# Tuning a nanobody against a bacterial PII-like protein

The target was a bacterial PII-like signaling protein, or possibly one domain of it, and the binder was a 114-residue nanobody.

Target sequence: MRVQGKGKLIKIYISESHKYKSKPLHHVIVERAKKEDMAGITVYRGIEGFGMDHHIHSTHILTLSDDLPLVLEIVDAAEKIDHFLCCLDELMKEGLVMIVDDVNIIKYLK

Starting nanobody: QVQLQESGGGLVQAGGSLRLSCAASGSISDARGVGWYRQAPGKQREFVAISGKEATTYAGSVKGRFTISRDNAKNTVYLQMNSLEPEDTAVYYCNVVIDVLSYWGQGTQVTVSA

Co-folded model of the target and the binder:
Amino acid sequence: MRVQGKGKLIKIYISESHKYKSKPLHHVIVERAKKEDMAGITVYRGIEGFGMDHHIHSTHILTLSDDLPLVLEIVDAAEKIDHFLCCLDELMKEGLVMIVDDVNIIKYLK
Amino acid sequence: QVQLQESGGGLVQAGGSLRLSCAASGSISDARGVGWYRQAPGKQREFVAISGKEATTYAGSVKGRFTISRDNAKNTVYLQMNSLEPEDTAVYYCNVVIDVLSYWGQGTQVTVSA
């Protein structure tokens, strides 16, 4: 069985070094998404990249930094995403959020 | 399909209170979110309050004055609105999200006079 709806996709760009109240920010965001009953969330770790500091962060040769780029991805009904963006405002001090509107969603149910 | 019907809107003087109701035609116990939005003339629809399974969030402009609640046995969502201001004048819409499906009511007019 499947259900079909319209929604939004967000991608949240942060780094491993970002914290919220002494916890890794990505973990706090994942816990908040679970608390808000979001449809799901996935954390991807980048192997190389840079942001506003213009320093390249990489897993290859000689990186001593745990400041690798992370991308968190959520797809859900538009209203759930809009609500979660308010939650992110409480958690995010820096970073980038990309919002994609008008996403078609198909969810398969057992 | 779930159909939603709002009621309880009307005219009230500033400082007054209203309680909005939203009756659902089916079960809302599995809803991933129930909420209220509003739209004033010439403005975009804006978030007012949403209640998920664990947490409730309010728009900053209504926090402390409005309270969302629900009665799953009656398949009804409520919005208690206190200390109303003229800026709260809008059509208020009920919203329920089940899985990835978003359901909306037709709206109820709230008018707050000075």

The site on the target spanned two helical stretches, around K35 and from A78 to C87, along with adjoining loops and strand residues such as D76 and K107. Numbering runs sequentially along each chain rather than following an antibody scheme.

Every structure here, and every gain, loss or tie, was computed rather than measured. Each variant was built on and compared with the best design so far, called the template. All mutations were in the nanobody.

## 1. R32M/V97Y

In a word, the prediction for R32M/V97Y was worse, and by a wide margin. In CDR1, the binder's R32 had formed a salt bridge with target D76 and hydrogen bonded to the backbone of target D37. In CDR3, V97 had rested against target K80. The variant could not be placed reliably on the target. Losing the arginine's charge was a plausible cause, but the bulky tyrosine may also have contributed.

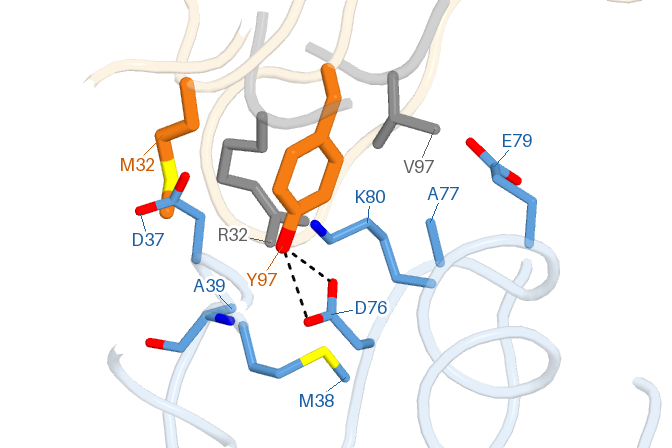
R32M/V97Y near target D37, D76 and K80, with old side chains in gray, new ones in orange and target residues in blue. In every panel, a dashed line is a polar contact in that particular model; the text follows the consensus of the predictions, so the two can differ.

## 2. G33I

Predicted binding strength for G33I was far lower than for the template. This CDR1 glycine had only grazed target K80, and isoleucine left no trustworthy model of the complex. A branched side chain may have lacked room, or restricted a backbone shape that glycine allowed.

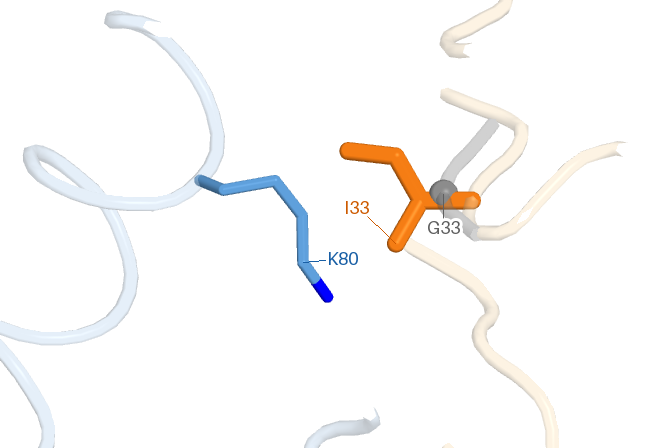
G33I beside target K80.

## 3. G33V

When G33V was introduced, modelled binding weakened. The loss was milder than with the larger isoleucine, consistent with limited space near target K80, although the binding geometry was again uncertain.

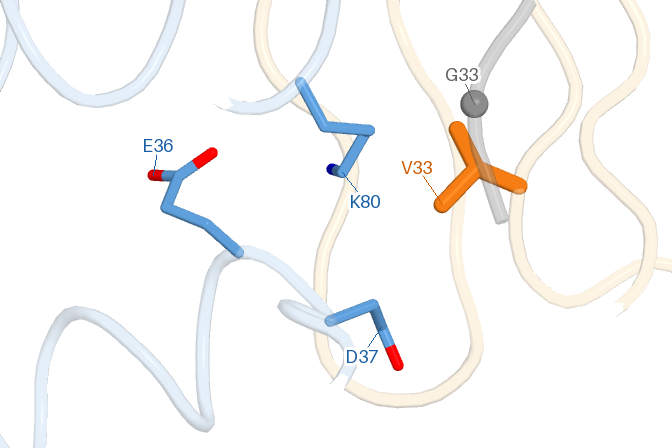
G33V with target E36, D37 and K80.

## 4. E54A

The E54A variant was a keeper, predicted to bind better, and became the template. Like the glutamate, this CDR2 alanine lay against target K35, but its backbone also hydrogen bonded to target E36. The binder's neighboring K53 gained a backbone hydrogen bond to E36 too, while a few packing contacts elsewhere were lost. Removing a negative charge probably let the loop settle closer to the target's acidic E36 and D37.

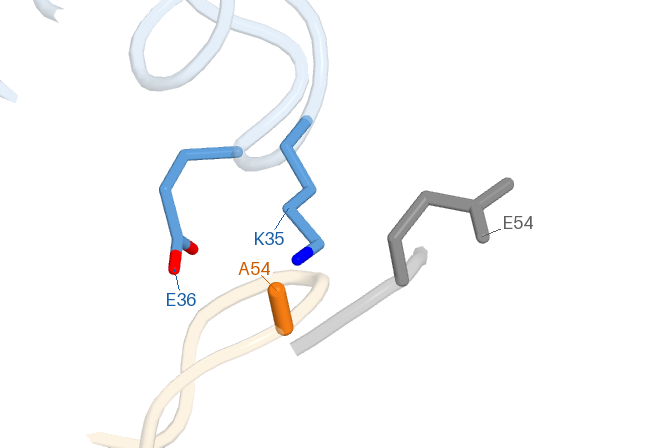
E54A beside target K35 and E36.

## 5. R32Y/V97A

With R32Y/V97A, the computed association deteriorated sharply, and no dependable bound arrangement emerged. Tyrosine could not replace the arginine's salt bridge to target D76, and alanine offered less surface than valine to target K80. Either could have mattered.

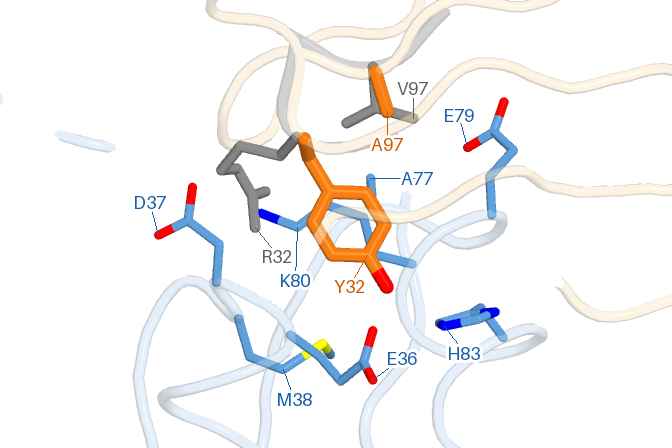
R32Y/V97A among target D37, A77, E79 and K80.

## 6. I50W

Under I50W, predicted binding was worse. The CDR2 isoleucine had touched target H83, and tryptophan reached target E79 and K80 as well. However, binder K53 lost its hold on target E36, and framework F47 lost target C86. The large ring seemed to gain its contacts by displacing other parts of the interface.

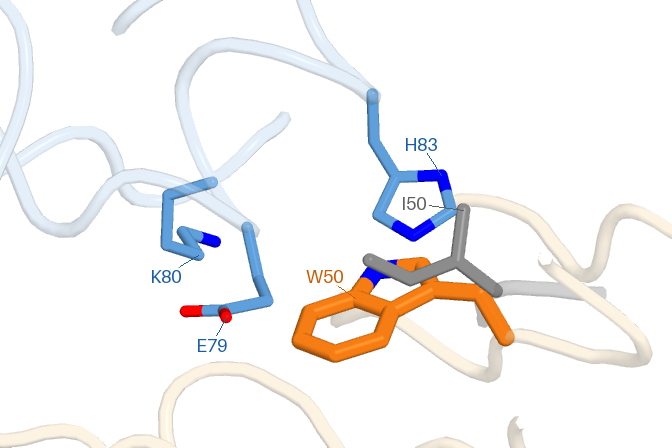
I50W with target E79, K80 and H83.

## 7. A55S

The one-word forecast for A55S was better, and it joined the template. This CDR2 alanine had hydrogen bonded to target E36 and H83 through its backbone alone. Serine kept those bonds and added side-chain hydrogen bonds to both residues and to the target's own R32. Binder I50 also picked up target D82. A small hydroxyl, able to both donate and accept hydrogen bonds, appeared well suited to this polar cluster.

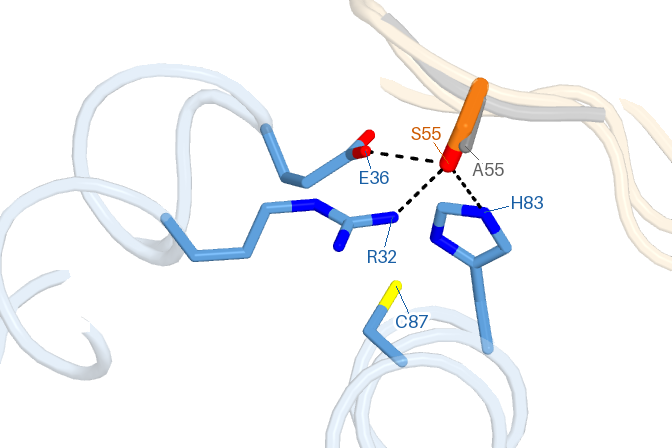
A55S among target R32, E36, H83 and C87.

## 8. G52K/D99Y

Expected binding strength for G52K/D99Y fell far below the template's. G52 in CDR2 had sat at the edge of target E36 and H83, while D99 in CDR3 had made a salt bridge with target K107. The variant's position on the target was unresolved, so crowding by lysine and loss of the charge pair both remained possible explanations.

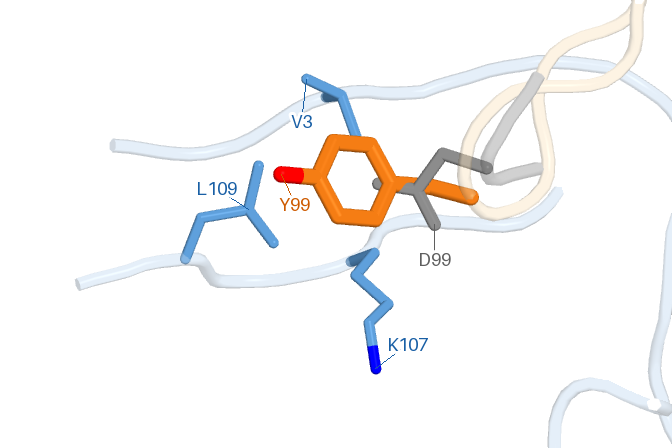
D99Y near target V3, K107 and L109.

## 9. R32Y

When R32Y went into the template alone, predicted binding was greatly weakened. Tyrosine still leaned on target D37 and K80, but the hydrogen bonds to both disappeared, as did the salt bridge to target D76. New CDR3 contacts with target V3 and E79 did not compensate. This suggested that the arginine's charge and hydrogen bonding mattered more than its bulk.

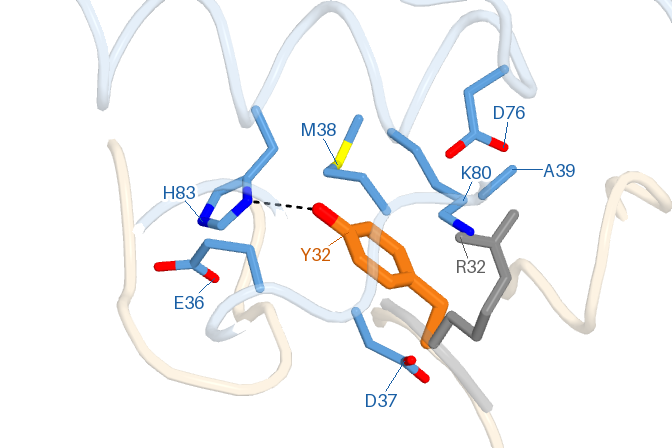
The binder's R32Y with target D37, A39, D76 and K80.

## 10. V34T/S102D

The V34T/S102D variant earned its place as the template, with better computed binding. In CDR1, V34 had made no lasting target contact, whereas T34 and its neighbor G35 both formed backbone hydrogen bonds to target E79. In CDR3, S102 had hydrogen bonded to E79. Aspartate instead nestled against target A77 and A78 and bonded to the backbone of A78 and E79.

Those two residues begin a helix, where exposed backbone NH groups often welcome a carboxylate. That may have outweighed repulsion from E79's side chain, but neither mutation was tested alone, so the credit went to the pair.

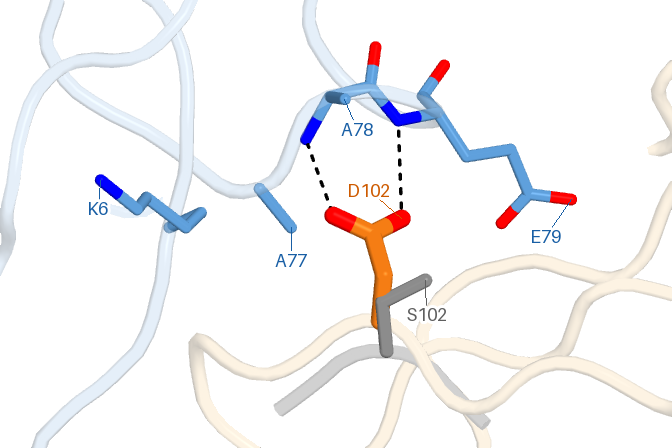
S102D beside target K6, A77, A78 and E79.

## 11. D99S/D102N

With D99S/D102N, the modelled association deteriorated. Serine lost the salt bridge to target K107 and scarcely reached it. Asparagine kept a hydrogen bond to the backbone of target E79 but gave up target A77 and A78. Both mutations removed a negative charge, and their costs could not be separated.

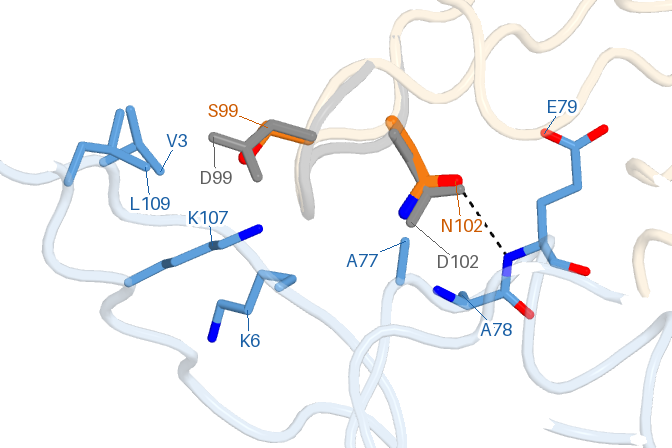
D99S/D102N with target A77, A78, E79 and K107.

## 12. S55T

Under S55T, predicted binding was essentially unaffected, and the template kept serine. Threonine preserved the hydrogen bonds to target R32, E36 and H83 and added a backbone bond to E36. The shared hydroxyl seemed to be what counted, with the extra methyl group tolerated.

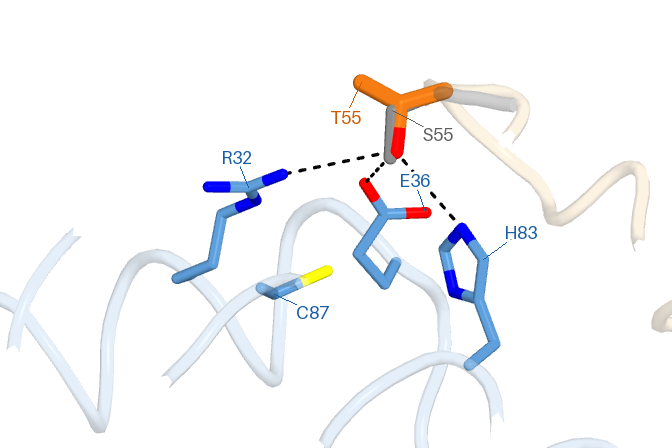
S55T among target R32, E36, H83 and C87.

## 13. S55G

Summed up briefly, the prediction for S55G was much worse. Glycine held none of serine's contacts with target R32, E36 and H83, and binder A54 lost its backbone hydrogen bond to E36. Since even alanine had maintained backbone bonds at position 55, glycine probably loosened the loop as well as removing the hydroxyl.

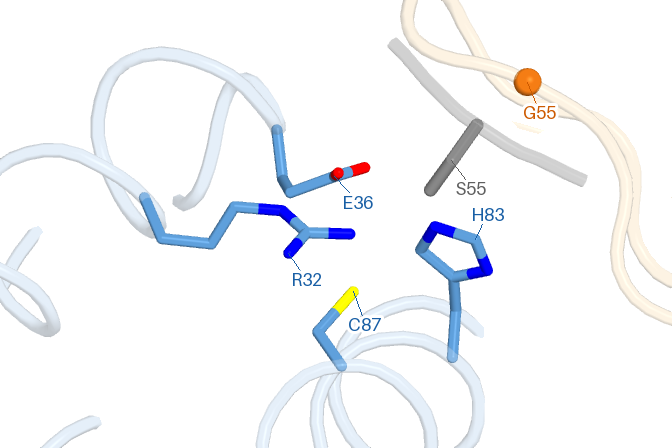
S55G with target R32, E36, H83 and C87.

## 14. G52R/T56I

Computed binding strength for G52R/T56I was far lower than for the template. Both CDR2 positions had only brushed target H83, with G52 also near target E36, and the variant yielded no convincing complex. As with lysine earlier, a long side chain at position 52 may not have fit, though each came with a second mutation.

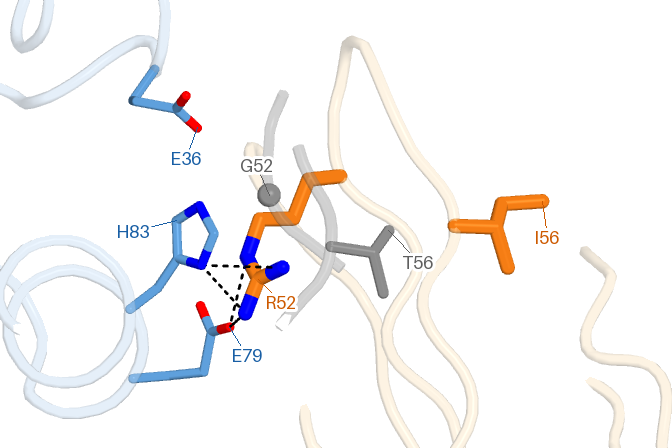
G52R/T56I near target E36, E79 and H83.

## 15. G33Y

When G33Y was introduced, expected binding dropped steeply. Glycine had made only glancing contact with target E79 and K80, and the tyrosine variant could not be positioned with confidence. Together with isoleucine and valine, it pointed to a need for glycine's small size or backbone freedom.

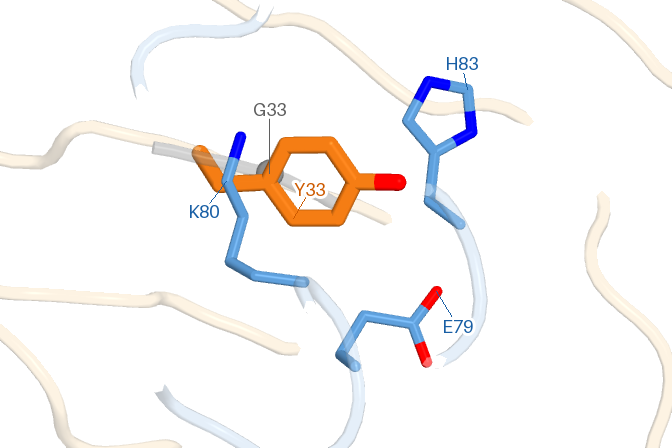
G33Y beside target E79, K80 and H83.

## 16. L101W/D102M

The L101W/D102M variant was one to drop, predicted to bind far worse. In CDR3, L101 had skimmed the surface, whereas tryptophan pressed against target V3 and hydrogen bonded to the backbone of target Q4. Methionine stayed against target A77 and A78 but lost aspartate's bonds to the start of the helix. Binder R32 also lost a salt bridge to target D37. The polar losses probably outweighed anything tryptophan added.

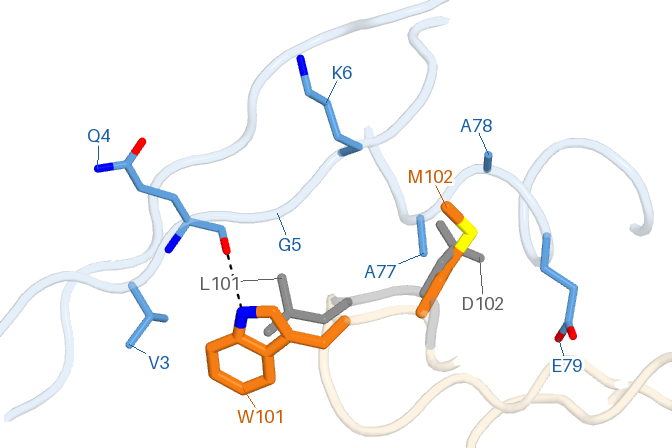
L101W/D102M with target V3, Q4, A77, A78 and E79.

## What this target wants

The best design carried V34T/E54A/A55S/S102D. It had a confidently modelled interface and was predicted to bind far better than the starting nanobody.

Final nanobody: QVQLQESGGGLVQAGGSLRLSCAASGSISDARGTGWYRQAPGKQREFVAISGKASTTYAGSVKGRFTISRDNAKNTVYLQMNSLEPEDTAVYYCNVVIDVLDYWGQGTQVTVSA

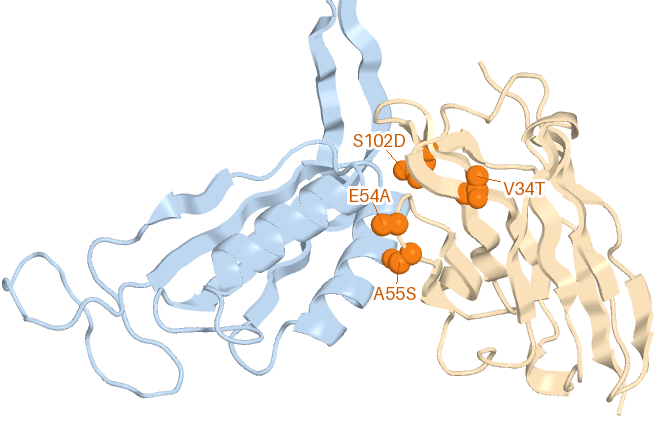
The final complex, with the target in pale blue, the binder in pale orange and side chains that differ from the start as orange spheres.

The predictions favored well-placed polar groups on all three binder loops. In CDR1, that meant arginine at 32, facing target D37 and D76. In CDR2, it meant serine or threonine at 55 for target R32, E36 and H83, with alanine preferred over glutamate at 54. In CDR3, it meant aspartate at 99 for target K107, and aspartate at 102, introduced alongside T34, for the backbone of target A78 and E79. The evidence for those aspartates came only from paired mutations. Around these anchors, binder I50 and V97 supplied medium-sized hydrophobic contacts.

The predictions argued against replacing the binder's glycine at 33 and, less certainly, at 52. They also disfavored glycine at 55, tryptophan at 50, and trading salt bridges or hydrogen bonds for hydrophobic bulk.